Fitting a nanobody to the flagellar protein FliT

The nanobody covers a helical patch and an adjoining loop on FliT, a flagellar protein from Halomonadaceae, where hydrophobic side chains lie among charged ones. All structures and outcomes here are computed, and none has been confirmed by experiment.

Target sequence: MTQEQVLDAYESLRERSNRMLEWARLEDWDSLVNEESRYVIEVERLSKLDPGLSLDVTQQERKAELLEQILEQDMEIRQRLVERRDALSELIGVSQRKRDLNRAYRPLGKVSHLPKGRT

Starting nanobody: EVQLVESGGGLVQPGGSLTLSCAASGSNFRLYNMAWYRQAPGKKRELVAGITSDGKPGYMDSVKGRFTISRDNAKNSVYLQMNSLRAEDTAVYYCAALGKGYPGGDNYWGQGTLVTVSS

Here is the predicted structure of the unmutated complex.
């Protein structure tokens, strides 16, 4: 690949990361998941092509700008994914505790296991 | 369940402006994150802009600075103000209601409105 082709690939990765970020902000998780696998593949491809290319100063600066944007976007995407995972785990736990409480309520009386207020 | 109807598409010259509207019917409009997508002939559908339920907008780089998304929860409506239109903006524009934050939520789509940018 030429130096220009490598920079175009970093630009494409930044555009993909921007799209993923907007889906994360909109909580469009299905679209985000479908894109994530392509993102990982593209990152691997670039990591194997980047060694051995000599970039001039302007090209190095452009690459650094693109990488900085990608890393900042990736950090927010990852944070929002962790928050989603934690929210889903809480909802599953609340639903299971409600079902368990309903099953046990009448035979034993005064046993109370209420998950409300966990934060 | 949400039904979405787009309007405001048409023929416009390069550099011109259009406002797209999306009218939603059904309950809980204000809980949905909303988005505009577009699909040009022979291309896949792409995100253009989104707006969260609490009114925070986001834009793809191709339209940032030219397009403005807004919502009016009292009218159950979402708008896309498109300025400085280019031939590359020619597409069918779709409104989407993105179901999140509601257990068992889903995504809903309108039928689309055609925007043609041509001299």
């Amino acid at each position: 690949m030429t130096q220009e082709q490598v920079l175009d690939a970093y630009e494409s990765l930044r555009e993909r990361s921007n799209r993923m970020l907007e889906w994360a902000r909109l909580e469009d998780w299905d679209s985000l998941v479908n894109e994530e696998s392509r993102y990982v593949i593209e990152v691997e491809r670039l990591s194997k092509l980047d060694p051995g290319l000599s970039l001039d100063v302007t090209q190095q600066e452009r690459k650094a700008e693109l990488l900085e944007q990608i890393l900042e976007q990736d950090m927010e995407i990852r944070q929002r994914l962790v928050e989603r995972r934690d929210a889903l785990s809480e909802l599953i736990g609340v639903s299971q505790r409600k079902r368990d409480l309903n099953r046990a309520y009448r035979p034993l009386g005064k046993v109370s296991h209420l998950p409300k207020g966990r934060t | 369940e949400v039904q979405l109807v787009e309007s405001g598409g048409g023929l416009v010259q390069p550099g011109g402006s259009l406002t797209l509207s999306c009218a939603a019917s059904g309950s809980n409009f204000r809980l949905y994150n909303m988005a505009w997508y577009r699909q040009a002939p022979g291309k896949k559908r792409e995100l253009v802009a989104g707006i969260t339920s609490d009114g925070k907008p986001g834009y793809m780089d191709s339209v940032k600075g030219r397009f403005t998304i807004s919502r009016d929860n009292a009218k159950n409506s979402v708008y896309l103000q498109m300025n400085s239109l280019r031939a590359e903006d020619t597409a069918v524009y779709y409104c989407a209601a993105l179901g999140k934050g509601y257990p068992g939520g889903d995504n809903y789509w309108g039928q689309g409105t055609l925007v043609t940018v041509s001299s």

Numbering runs sequentially along each chain, without an antibody scheme, and residues are the binder's unless marked as the target's. At the start, Asn33 in CDR1, Leu47 in the framework and Leu98 in CDR3 surround target Leu26, while framework Tyr37 hydrogen-bonds to target Trp23 and Asp28. Each round mutates the parent, the best design so far.

Problem: In round 1, what does Ala35Arg/Leu98Asn/Lys100Asn/Gly101His do?

Solution: Computed binding goes down sharply. In the parent, Ala35 grazes target Leu26 and Leu98 rests against it. The variant cannot be placed reliably, perhaps because charged and polar groups make poor neighbours for that leucine.

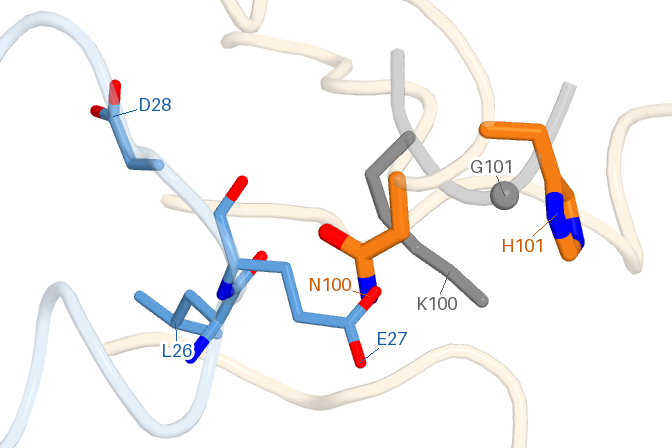
Gly101His and Lys100Asn near target Leu26, Glu27 and Asp28, with old side chains gray, new ones orange and target residues blue. The close-ups each come from a single predicted structure, whose polar contacts are dashed; only those that persist from model to model count as bonds in the text.

Problem: How does Ala35Ile/Ile51Trp/Leu98Gly/Lys100His fare?

Solution: It ranks far worse, with no dependable binding mode. Glycine removes a side chain lying against target Leu26, while larger residues at 35 and 51 may crowd the same spot.

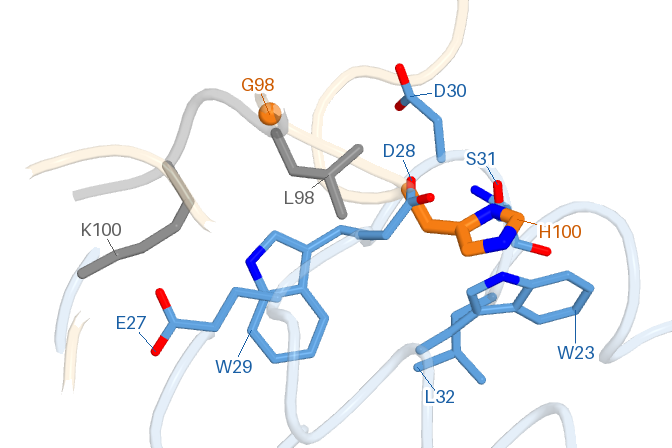
Lys100His and Leu98Gly with target Trp23, Glu27, Asp28 and Trp29.

Problem: What follows from Asn33Phe/Tyr59Val?

Solution: Predicted affinity is lower, and the pose becomes uncertain. A phenyl ring cannot reproduce the hydrogen bond from Asn33 to the backbone of target Leu26, though shortening CDR2's Tyr59 near target Asn18 and Glu22 may also matter.

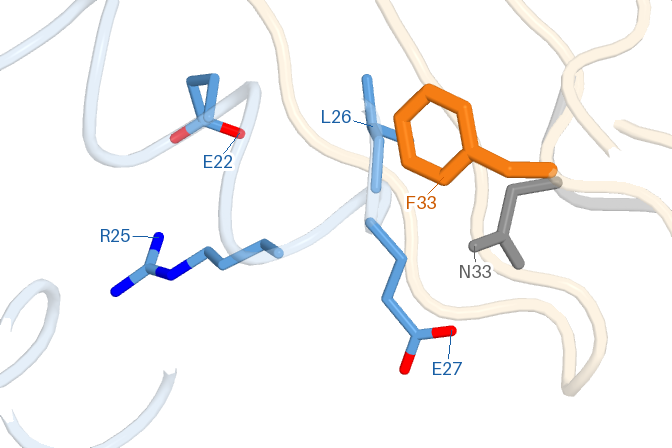
Asn33Phe beside target Arg25, Leu26 and Glu27.

Problem: What does Leu98Lys/Gly99Leu do in CDR3?

Solution: It outperforms the parent by a wide margin in silico and replaces it. Position 98 shifts from target Leu26 to target Glu27, where lysine lies against the residue and hydrogen-bonds to its backbone. Leu99 brushes the same glutamate. A positive side chain plausibly suits this acidic loop, although the two mutations are not separated. Elsewhere, Thr52 meets target Arg25, Lys56 comes near that like charge, and Tyr59 gains a backbone hydrogen bond to target Asn18 as Met60 leaves it.

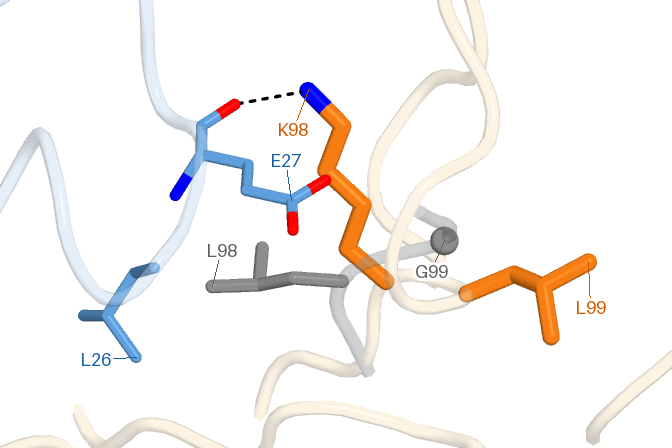
Leu98Lys and Gly99Leu beside target Leu26 and Glu27.

Problem: How does Tyr59Trp/Gly101Asn compare with this parent?

Solution: It is predicted to bind more weakly. Asn101 keeps the backbone hydrogen bond to target Glu27, but Trp59 loses the one to target Asn18, which may account for the drop.

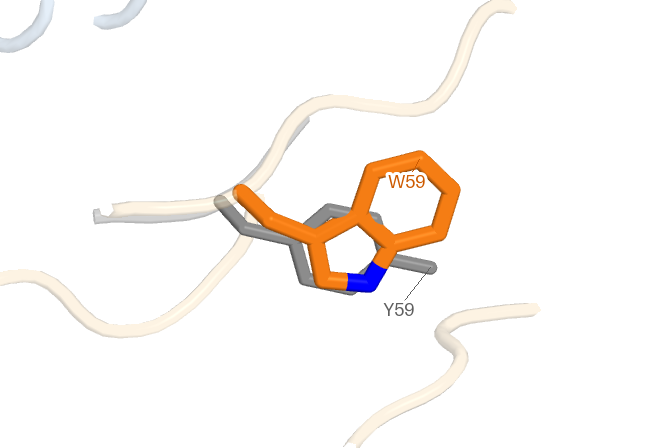
Tyr59Trp, with no target residue near enough to draw.

Problem: What happens with Ile51Phe/Gly101Arg?

Solution: Predicted affinity is much lower, and no convincing complex forms. The parent's Gly101 bonds to target Glu27 through the backbone, so loop shape may count for more here than charge. Phe51 could also crowd target Leu26.

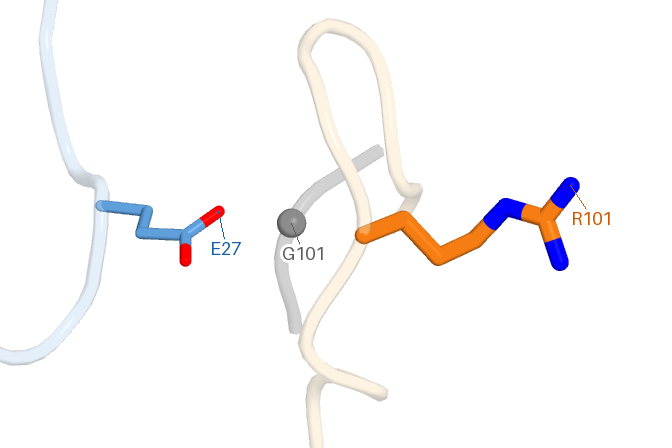
Gly101Arg next to target Glu27.

Problem: Where does Asn33Thr/Lys98Arg/Gly101Ser/Asp106Tyr rank?

Solution: It ranks far worse and lacks a settled pose. Three contacting residues change together: Asn33 on target Leu26, and Lys98 and Gly101 on target Glu27. Asp106 has no stable contact to lose, but no single mutation can be blamed.

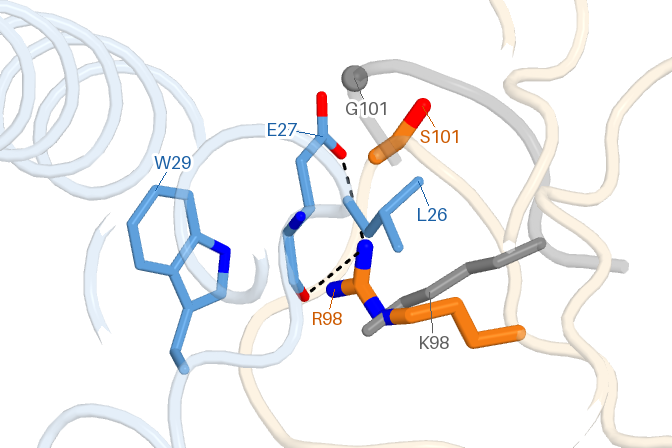
Lys98Arg and Gly101Ser with target Leu26, Glu27 and Trp29.

Problem: What is the effect of Asn33Arg/Lys100Ser?

Solution: Computed binding falls steeply, leaving the placement unclear. Lys100 only skims target Glu27, whereas Asn33 sits against target Leu26, where a long arginine may not fit.

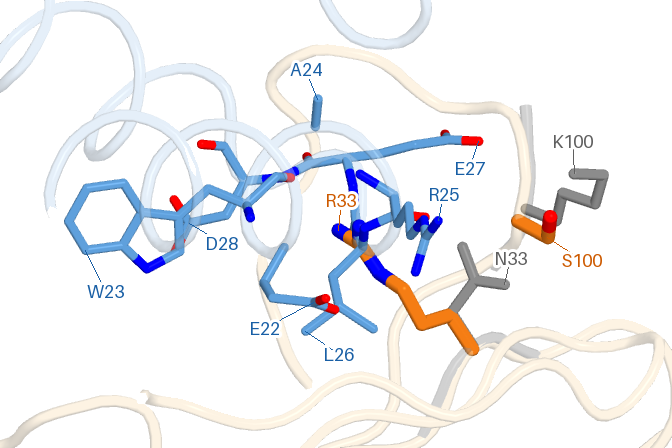
Asn33Arg and Lys100Ser with the target stretch from Glu22 to Asp28.

Problem: In round 9, how does Asn33Glu/Ile51Trp/Lys98Tyr/Leu99Lys perform?

Solution: It underperforms badly in silico, without a credible pose. Removing Lys98 from target Glu27 while adding an acid at 33 probably disfavors the acidic loop, and Trp51 adds bulk near target Leu26.

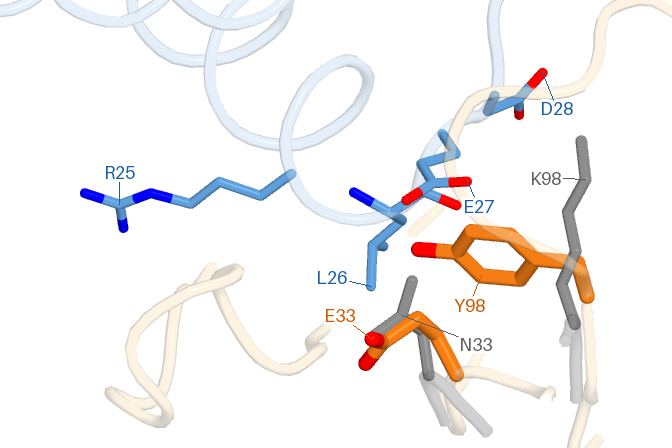
Lys98Tyr and Asn33Glu near target Arg25, Leu26, Glu27 and Asp28.

Problem: What comes of Asn33His/Gly58Pro/Lys100Arg/Tyr102His?

Solution: Predicted affinity is about the same, so the parent stays. His33 remains against target Leu26 and adds a hydrogen bond to target Glu27, while Pro58 settles on target Glu22, Arg25 and Leu26. Arg100 and His102 touch only lightly. The gains may be offset as Thr52 leaves target Arg25 and Tyr59 loses its bond to target Asn18.

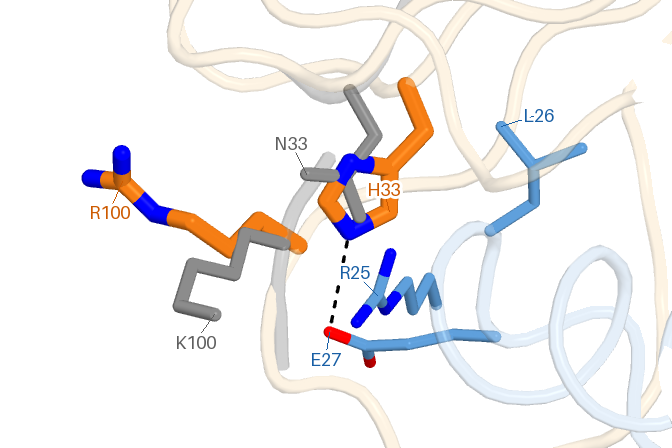
Asn33His and Lys100Arg beside target Arg25, Leu26 and Glu27.

Problem: How does the design respond to Asn33Ser/Gly50Val/Tyr59Asn/Gly101Pro?

Solution: It ranks far worse and cannot be positioned with confidence. Gly50 in CDR2 lies next to target Leu26, perhaps with no room for valine. Proline stiffens the backbone and lacks an amide hydrogen, which could break the bond from position 101 to target Glu27.

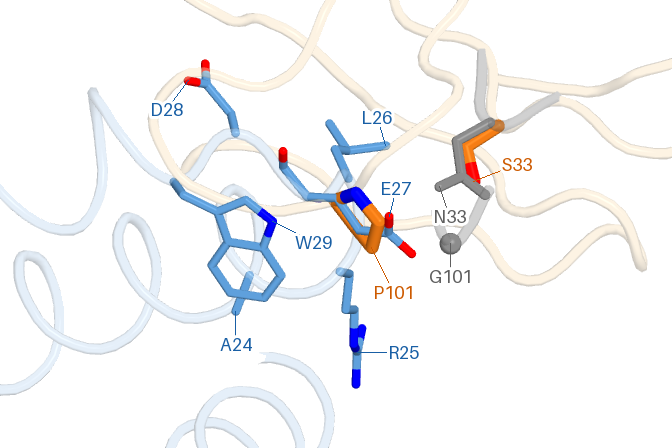
Gly101Pro and Asn33Ser with the target stretch from Ala24 to Trp29.

Problem: What about Lys56Ser/Lys98Arg/Leu99Gly/Gly101Asn?

Solution: Computed binding goes down. Ser56 trades like-charge proximity to target Arg25 and Arg80 for hydrogen bonds with the former, and Arg98 still bonds to the backbone of target Glu27. However, positions 99 and 101 both let go of that glutamate, which may outweigh the gains.

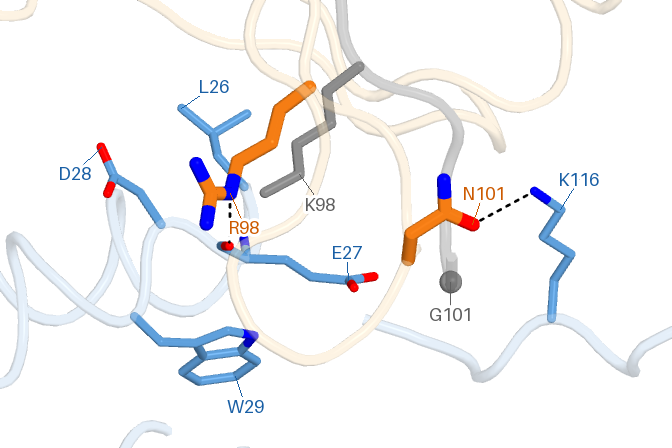
Lys98Arg and Gly101Asn near target Leu26, Glu27, Asp28 and Trp29.

Problem: How does Asn33Val/Gly50Leu/Lys56Glu/Tyr59Lys compare?

Solution: It is predicted to bind far more weakly, and no reliable complex emerges. Glu56 should in principle complement target Arg25 and Arg80 better than lysine, but any benefit may be swamped by Leu50 crowding target Leu26 or by the other mutations.

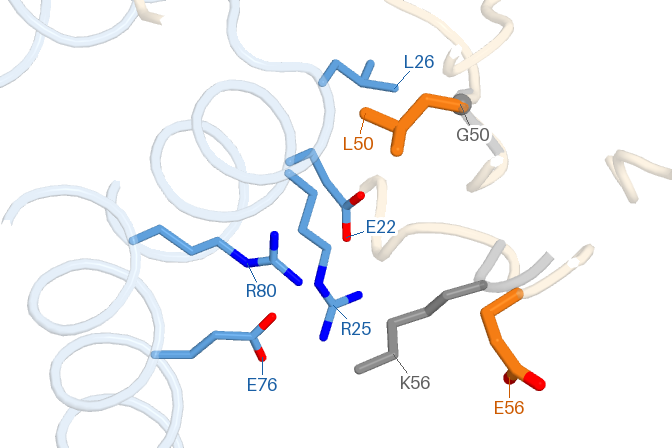
Lys56Glu and Gly50Leu with target Arg25, Leu26 and Arg80.

Problem: What does Asn33Ile/Lys100Ser change?

Solution: The variant underperforms in silico. Ile33 keeps contact with target Leu26 and reaches target Glu27, to which Ser100 now hydrogen-bonds. Thr52 parts from target Arg25, but the contacts do not clearly explain the decline.

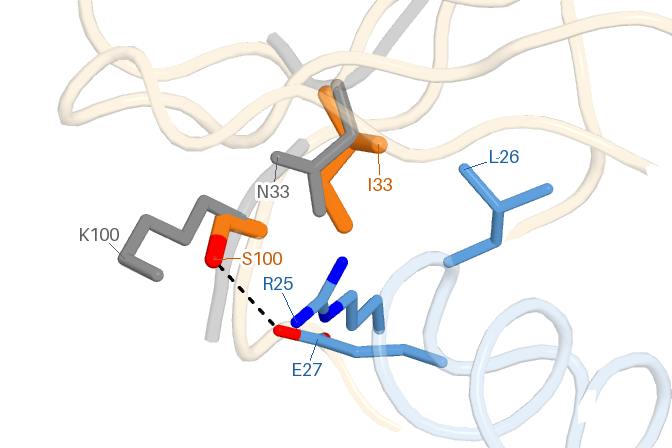
Asn33Ile and Lys100Ser beside target Arg25, Leu26 and Glu27.

Problem: In round 15, how does Gly50Leu/Lys56Tyr fare?

Solution: Predicted affinity is far lower, with the pose unresolved. Tyr56 removes a positive charge near target Arg25, yet this variant fares like the others that enlarge Gly50, suggesting that target Leu26 needs the space.

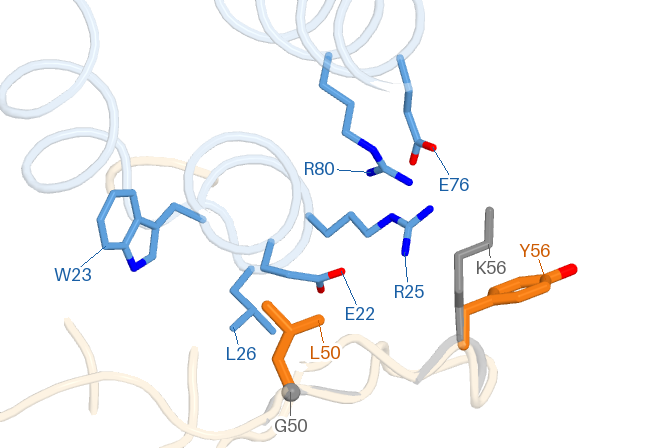
Lys56Tyr and Gly50Leu with target Glu22, Arg25, Leu26 and Arg80.

Problem: What results from Tyr59Asn/Lys98Tyr?

Solution: Computed binding drops heavily, and the orientation is in doubt. Tyrosine probably cannot match lysine's flexible, charged reach toward target Glu27, though Asn59 may also disturb the backbone bond to target Asn18.

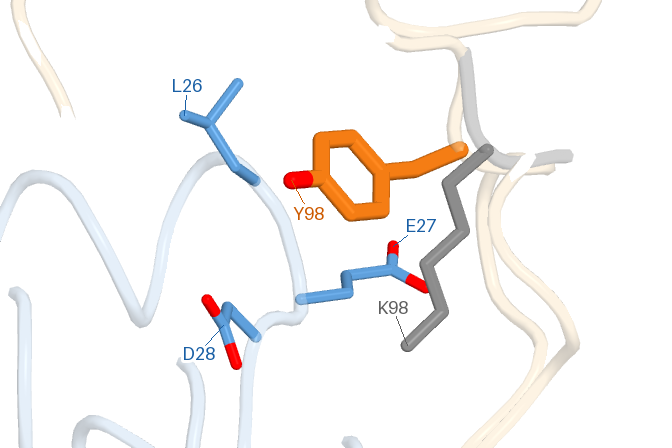
Lys98Tyr near target Leu26, Glu27 and Asp28.

Problem: Where does Thr52Asn/Lys100Ser/Tyr102Asp/Asp106Tyr rank?

Solution: It ranks better and becomes the parent. Unlike the idle aspartate, Tyr106 in CDR3 lies against target Asp28 and hydrogen-bonds to the backbone of target Leu26, so a neutral ring may suit this acidic spot. Asn52 swaps packing on target Arg25 for a hydrogen bond to its backbone, while Ser100 and Asp102 stay peripheral. Target Glu27 gains a salt bridge from Lys98 and a hydrogen bond from Asn33, and Lys56 moves away from target Arg25. Tyr59 loses its bond to target Asn18, and Asp61 its salt bridge to target Arg14. Credit belongs to the set, as Ser100 and Tyr106 also occur in losing variants.

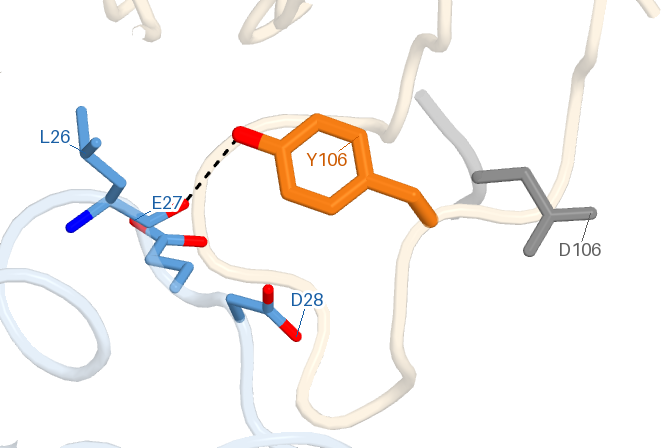
Asp106Tyr near target Leu26, Glu27 and Asp28.

Problem: What does Gly58Ala/Lys98Phe do to this parent?

Solution: The variant is predicted to bind much more weakly and has no trustworthy pose. Phenylalanine cannot form the salt bridge to target Glu27, a likelier cause than the added methyl near target Glu22 and Leu26, though neither mutation is tested alone.

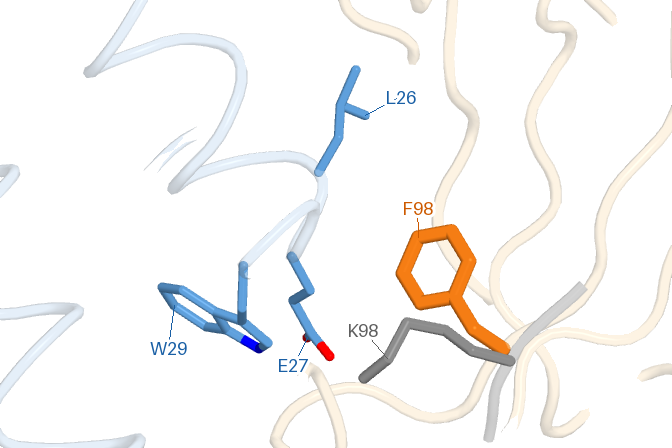
Lys98Phe beside target Leu26, Glu27 and Trp29.

The best design overall carries Thr52Asn/Leu98Lys/Gly99Leu/Lys100Ser/Tyr102Asp/Asp106Tyr, from rounds 4 and 17. It ranks far better than the start, and its interface is modelled with confidence.

Final nanobody: EVQLVESGGGLVQPGGSLTLSCAASGSNFRLYNMAWYRQAPGKKRELVAGINSDGKPGYMDSVKGRFTISRDNAKNSVYLQMNSLRAEDTAVYYCAAKLSGDPGGYNYWGQGTLVTVSS

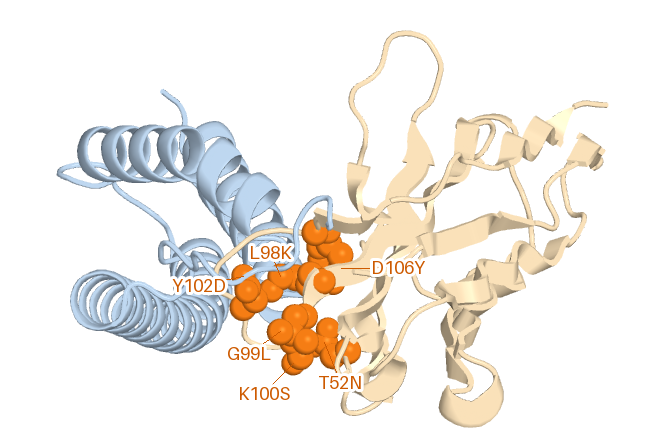
The whole final complex, with FliT pale blue, the nanobody pale orange and side chains that differ from the start as orange spheres.

The predictions favor a binder that grips the target from Arg25 to Asp28. For target Glu27, that means lysine at 98, a hydrogen-bonding side chain such as asparagine at 33, and glycine at 101 for a backbone bond. Tyrosines at 37 and 106 suit target Asp28, hydrophobic Leu47 covers target Leu26, and Asn52 and Tyr106 bond to the target backbone. At the edges, Met60 rests on target Arg19 and Trp23, Asp61 bonds to target Asn18, and Pro103 meets target Arg84, Ala87 and Leu88.

Because the mutations come in groups, what to avoid is inferred. The predictions disfavor aromatic residues at 98 or 51, larger side chains at 35 or 50 beside target Leu26, and replacing Gly101.